Mutating a nanobody against a VOC domain-containing protein

The surface covered by this nanobody belonged to a VOC domain-containing protein from Pseudomonadota. It was made of several strands and their neighbouring loops, and it mixed charged, aromatic and aliphatic side chains. All the structures and binding outcomes described here were predicted by computer, and none was measured.

Target sequence: MARLEHLNVTVADPDAFAAMLGRLFGWRVRWSGGAIHGGRSVHVGGEDTYLAVYAGPEGPGGQTPPADSYRQRGGLNHIGVVVDDLDATEARVKEEGFKTHSHADYEPGRRFYFRESGGIEIEVVSYA

Starting nanobody: QVQLQESGGGLVQAGGSLRLSCAASGSIFSANLLGWYRQAPGKEREFVAGIHPFGYIRYADSVKGRFTISRDNDTVYLQMNSLKPEDTAVYYCAAAFRSPEDPKEFVYYWGQGTQVTVSS

Predicted complex (target, then binder):
Amino acid sequence: MARLEHLNVTVADPDAFAAMLGRLFGWRVRWSGGAIHGGRSVHVGGEDTYLAVYAGPEGPGGQTPPADSYRQRGGLNHIGVVVDDLDATEARVKEEGFKTHSHADYEPGRRFYFRESGGIEIEVVSYA
Amino acid sequence: QVQLQESGGGLVQAGGSLRLSCAASGSIFSANLLGWYRQAPGKEREFVAGIHPFGYIRYADSVKGRFTISRDNDTVYLQMNSLKPEDTAVYYCAAAFRSPEDPKEFVYYWGQGTQVTVSS
Repeated sequence: MARLEHLNVTVADPDAFAAMLGRLFGWRVRWSGGAIHGGRSVHVGGEDTYLAVYAGPEGPGGQTPPADSYRQRGGLNHIGVVVDDLDATEARVKEEGFKTHSHADYEPGRRFYFRESGGIEIEVVSYA
Repeated sequence: QVQLQESGGGLVQAGGSLRLSCAASGSIFSANLLGWYRQAPGKEREFVAGIHPFGYIRYADSVKGRFTISRDNDTVYLQMNSLKPEDTAVYYCAAAFRSPEDPKEFVYYWGQGTQVTVSS
């Protein structure tokens, strides 16, 4: 059976993004190094699944910031992450300086969203 | 799209057991919830037990340790042990999916319900 192994996304700073995910979700850098078009890539995730976060050699100055993703074909609307302890994770998200929003506390589970400094939205959900 | 049919309800003495079944027609592999709710007369429908993605299982506090939810393919079971009169209700099988129109919302499908009556 096919499984989703990874997504490749452009971020402002791959190392900083991956480190943030480590602090929030306990994910680990699986690999990092030079990437296509002279860029840099960091693979960050768990045992089986990861994000490949990429930036070109120009970094943020060579990028179009996220906007209107719901109106853009191929746009990234959000990344969903399941966690065991939603309240503890939300505390870490706020400690990172991000605002949380769109809370829900009903079946199937509790969740919130936040937008990280580069503009990517992350949904955090717990079924515990 | 999804149809749910409960069975296994009935009358039982306090302290007894019942096993509910829910047969699903249609695809339920992507459900964010597959489980059970109940509604006693004059009360709101309440969550009982659910199977969630990644193998998570949740129970309402009032049934923890007494009820066990399980799944075999497209059939969901609720084993109810040590039944109490306050467990008397209509039990509904439920499935919830992310809304295709708004992925922050869910669409719920319900069975018709099966009556469970626990006598003193």

Residues were numbered sequentially along each chain, not by an antibody scheme. Each variant was made from the best design so far, called the template, and compared with it. The first template was the starting nanobody, which could not be placed on the target with confidence.

Leu33Val, in CDR1, scored below the template. Valine is shorter than leucine and branches closer to the backbone. Neither design had a reliable pose, so the decline could not be traced to a contact.

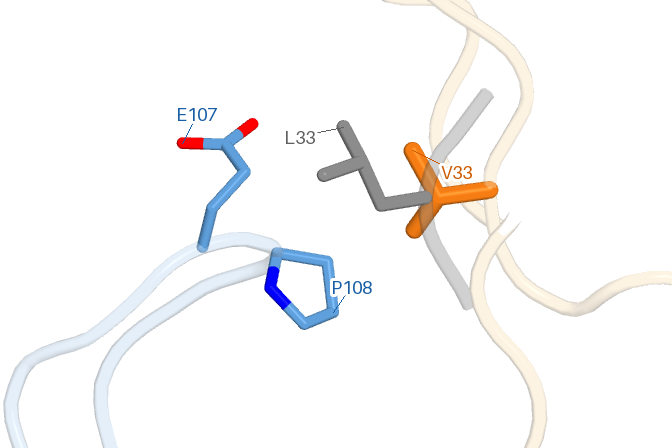
Leu33Val with target Glu107 and Pro108; in the close-ups, the old side chain is gray, the new one orange and the target's residues blue. Dashes in these pictures mark polar contacts in a single prediction; a bond that most other predictions lack is treated as absent in the text.

The CDR2 pair Phe54Leu/Tyr56Phe also scored below the template. One mutation removed an aromatic ring and the other a hydroxyl group. The binding mode stayed uncertain, and their effects could not be separated.

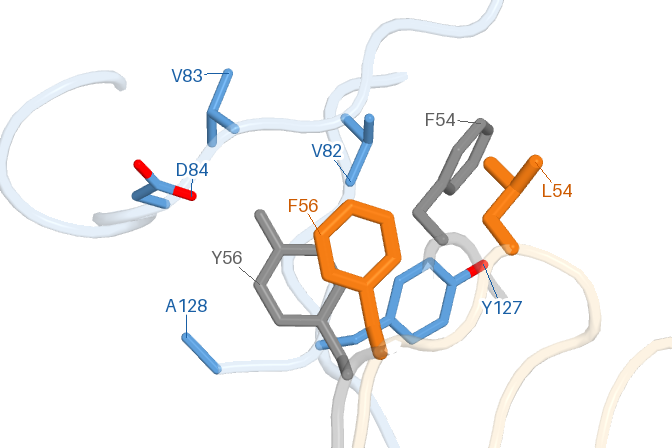
Phe54Leu/Tyr56Phe with target Val82, Asp84, Tyr127 and Ala128.

Tyr56Asn gave a score below the template's. Asparagine can form hydrogen bonds but lacks tyrosine's reach and broad face. There was no dependable pose to show whether either mattered.

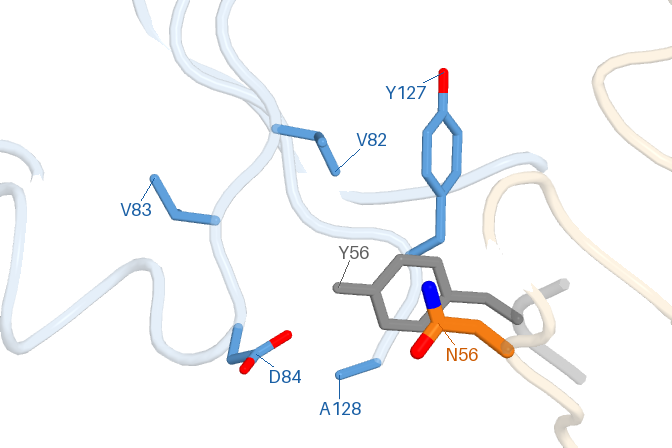
Tyr56Asn with target Val82, Asp84, Tyr127 and Ala128.

With Asn32Ile, in CDR1, the nanobody scored below the template. A polar amide became a branched hydrocarbon, but the complex remained too uncertain to explain the result.

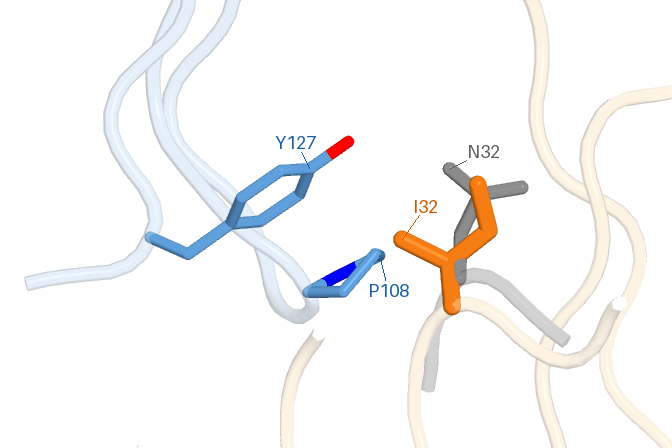
Asn32Ile with target Pro108 and Tyr127.

Tyr56Met/Tyr108Lys scored below the template as well. Rings in CDR2 and CDR3 gave way to flexible chains, one of them positively charged. No reliable pose emerged, and either mutation could have been responsible.

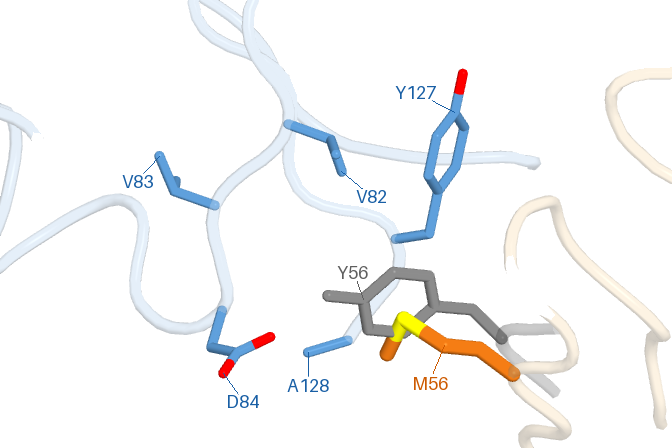
Tyr56Met with target Val82, Asp84, Tyr127 and Ala128.

Combining CDR2 and CDR3 mutations in Pro53Arg/Phe106Ile produced a score below the template's. The pair replaced a rigid proline with a long, charged residue and removed an aromatic ring. Again, no contacts could be assigned.

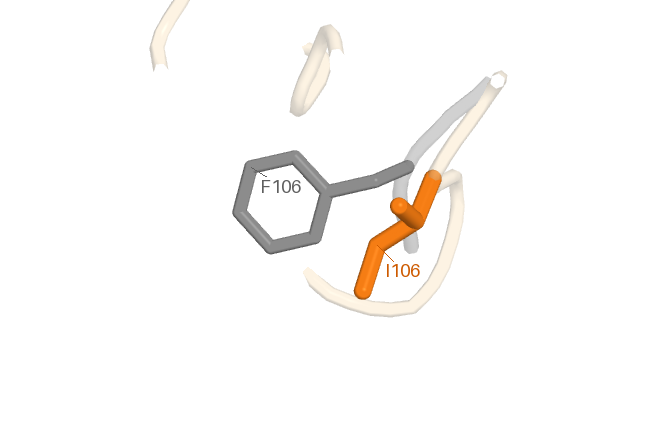
Phe106Ile, with the old binder laid onto the new pose and no target residue close enough to be drawn.

Phe106Leu scored below the template. The nanobody's position 106 stayed hydrophobic, which suggested that ring size or shape mattered there, although the pose was too doubtful to confirm it.

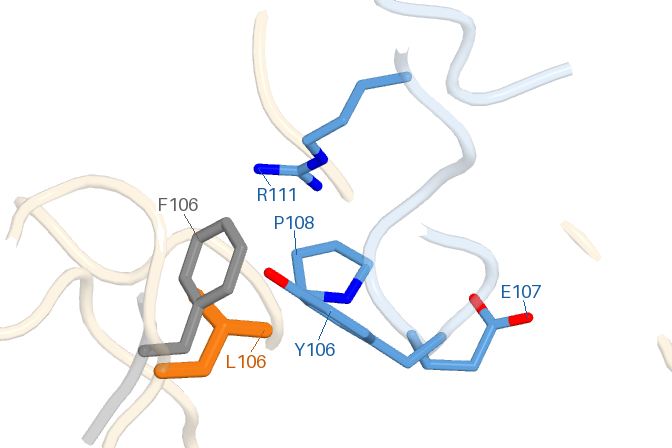
Phe106Leu with target Tyr106, Glu107, Pro108 and Arg111.

Tyr56Leu likewise scored below the template, with its placement unresolved. Every variant that replaced the nanobody's Tyr56 had now fared worse, hinting that both ring and hydroxyl were useful. The starting sequence remained the template.

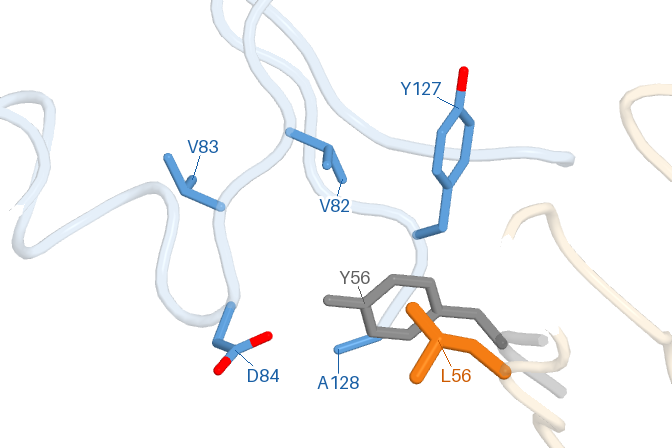
Tyr56Leu with target Val82, Asp84, Tyr127 and Ala128.

Glu105Gly, in CDR3, scored above the template and was carried forward. The nanobody now had a pose that could be interpreted, yet Gly105 made no consistent contact with the target, so the benefit was probably indirect. Glycine may have let the loop bend differently, or losing a negative charge may have eased the approach to a surface carrying several glutamates.

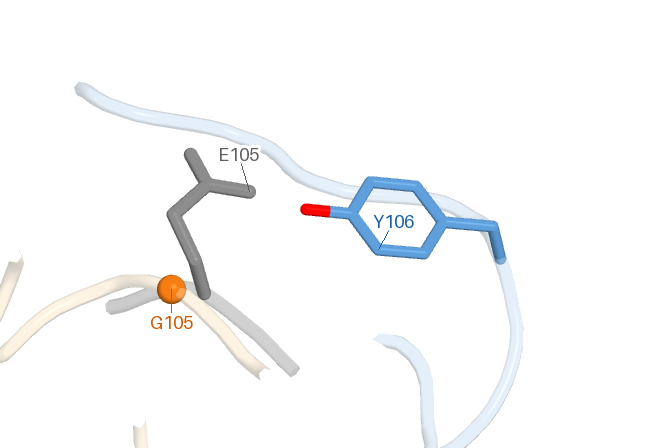
Glu105Gly with target Tyr106.

Leu33Val, repeated on this new template, scored far below it. The nanobody's Leu33 had only grazed target Glu107 and Pro108, but with valine the pose was no longer reliable. Such light contact hardly explained so large a decline. Since valine had fared worse in both backgrounds, leucine may also have been supporting the nanobody's own loops.

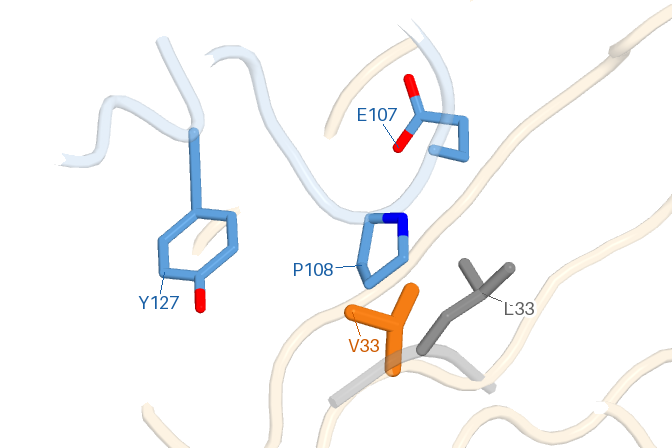
Leu33Val, with the variant laid onto the earlier design's pose, beside target Glu107, Pro108 and Tyr127.

His52Val/Lys104Tyr scored above the template and replaced it. In CDR2, His52 had hydrogen-bonded to target Glu107 and lain against Glu107, Pro108 and Tyr127. Val52 kept only the packing on the latter two, while the nanobody's Leu33 settled against Glu107. In CDR3, Lys104 had formed a salt bridge with target Glu121, a hydrogen bond to Ser102 and a contact with Tyr113. Tyr104 rested against all three and His101, and hydrogen-bonded to Glu121. A broad ring with a polar tip plausibly suited this patch, because it covered more surface while still giving the carboxylate a partner. Neither mutation was tried alone, however, so the gain belonged to the pair.

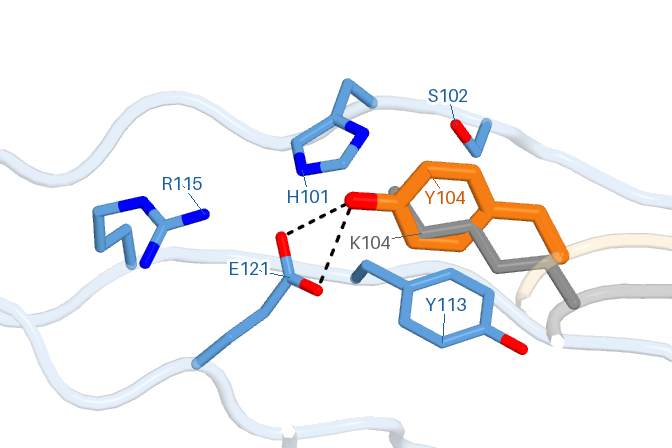
Lys104Tyr with target His101, Ser102, Tyr113 and Glu121.

Tyr104Asn scored far below the template. The tyrosine's contacts with target His101, Ser102, Tyr113 and Glu121 gave way to an uncertain pose. Asparagine was presumably too short to span this patch, and polarity alone did not appear to be enough.

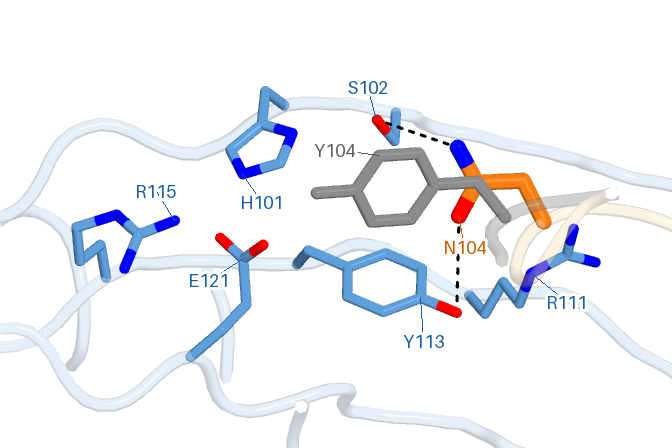
Tyr104Asn with target His101, Ser102, Tyr113 and Glu121.

The CDR3 pair Arg98Gly/Tyr104Phe scored far below the template too. The nanobody's Arg98 had formed a salt bridge with target Glu123 and a hydrogen bond to Tyr113, despite lying near the like charge of Arg111. Gly98 made no lasting contact. Phe104 still leaned on target Ser102 and Tyr113 but lost His101 and Glu121, having no hydroxyl to offer the glutamate. The pose shifted, and the nanobody's Tyr56 lost its packing on target Ala128. Removing two polar anchors probably caused the decline, though the share of each was unknown.

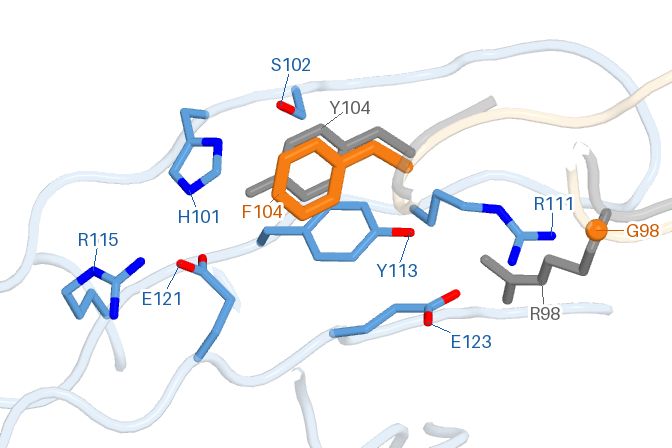
Arg98Gly/Tyr104Phe with target Ser102, Arg111, Tyr113, Glu121 and Glu123.

Ser30Gly/Asn32Leu, in CDR1, scored above the template and was kept. Neither serine nor glycine at position 30 held a contact with the target, and Leu32 lay against target Pro108 just as Asn32 had. The contacts therefore did not explain the gain. Leucine may have matched the nonpolar proline ring better, or glycine may have relaxed the loop. Isoleucine at position 32 had fared worse in the starting nanobody, so any benefit of a hydrophobic residue there seemed to depend on its shape or on the surrounding sequence.

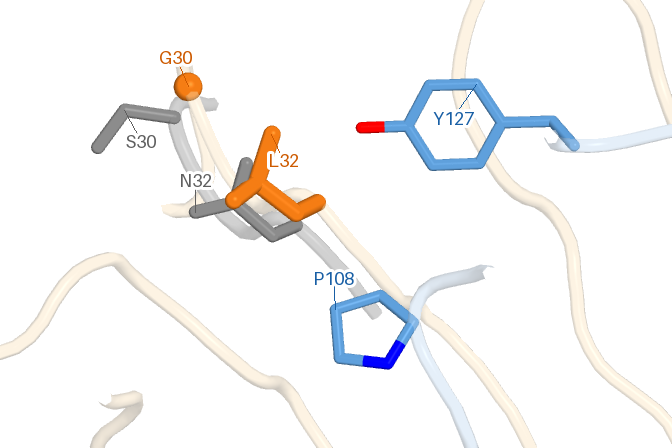
Ser30Gly/Asn32Leu with target Pro108 and Tyr127.

Arg58Tyr/Tyr108Asn scored far below the template. In CDR2, Arg58 had packed against target Glu107, formed a salt bridge with it and hydrogen-bonded to the backbone of Ala128. In CDR3, Tyr108 had hydrogen-bonded to the backbone of the same glutamate. The variant had no trustworthy pose. Tyrosine could not supply arginine's charge, and asparagine probably lacked the reach of tyrosine, so the pair may have loosened two holds on one target loop.

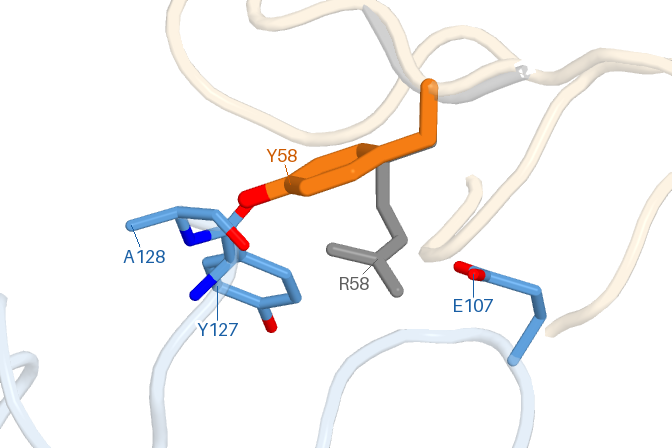
Arg58Tyr, with the variant laid onto the earlier design's pose, beside target Glu107, Tyr127 and Ala128.

The best design overall thus carried Ser30Gly/Asn32Leu/His52Val/Lys104Tyr/Glu105Gly. It scored far above the starting nanobody, and its interface was predicted with moderate confidence.

Final nanobody: QVQLQESGGGLVQAGGSLRLSCAASGSIFGALLLGWYRQAPGKEREFVAGIVPFGYIRYADSVKGRFTISRDNDTVYLQMNSLKPEDTAVYYCAAAFRSPEDPYGFVYYWGQGTQVTVSS

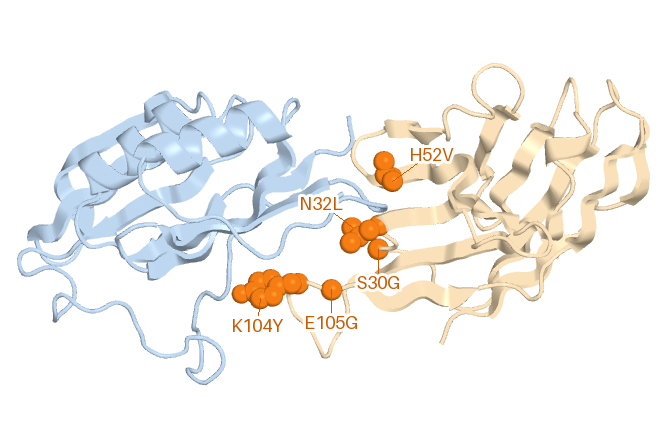
The final complex, with the target pale blue, the binder pale orange and the side chains that differ from the start as orange spheres.

For this target, the predictions favored long side chains with polar tips facing the acidic residues. The nanobody's Arg58 paired with target Glu107, and its Arg98 with Glu123. Its Tyr104 covered the patch around target Tyr113 and hydrogen-bonded to Glu121, while its Tyr56 and Tyr108 bonded to target Asp84 and the Glu107 backbone, respectively. Among these, the single mutations at positions 56 and 104 gave the most direct support, since the others were changed only in pairs.

Around those anchors, the predictions favored nonpolar packing. The nanobody's Val52, Pro53, Phe54 and Tyr56 gathered around target Tyr127, its Leu32 and Phe106 met target Pro108, and its Leu33 and framework Phe47 lay against Glu107. Glycine was preferred to glutamate at nanobody position 105, even without a steady contact. The changes to avoid, by these predictions, were shortening Leu33, trading the rings of Tyr56, Tyr104 or Phe106 for smaller side chains, and removing polar anchors in pairs.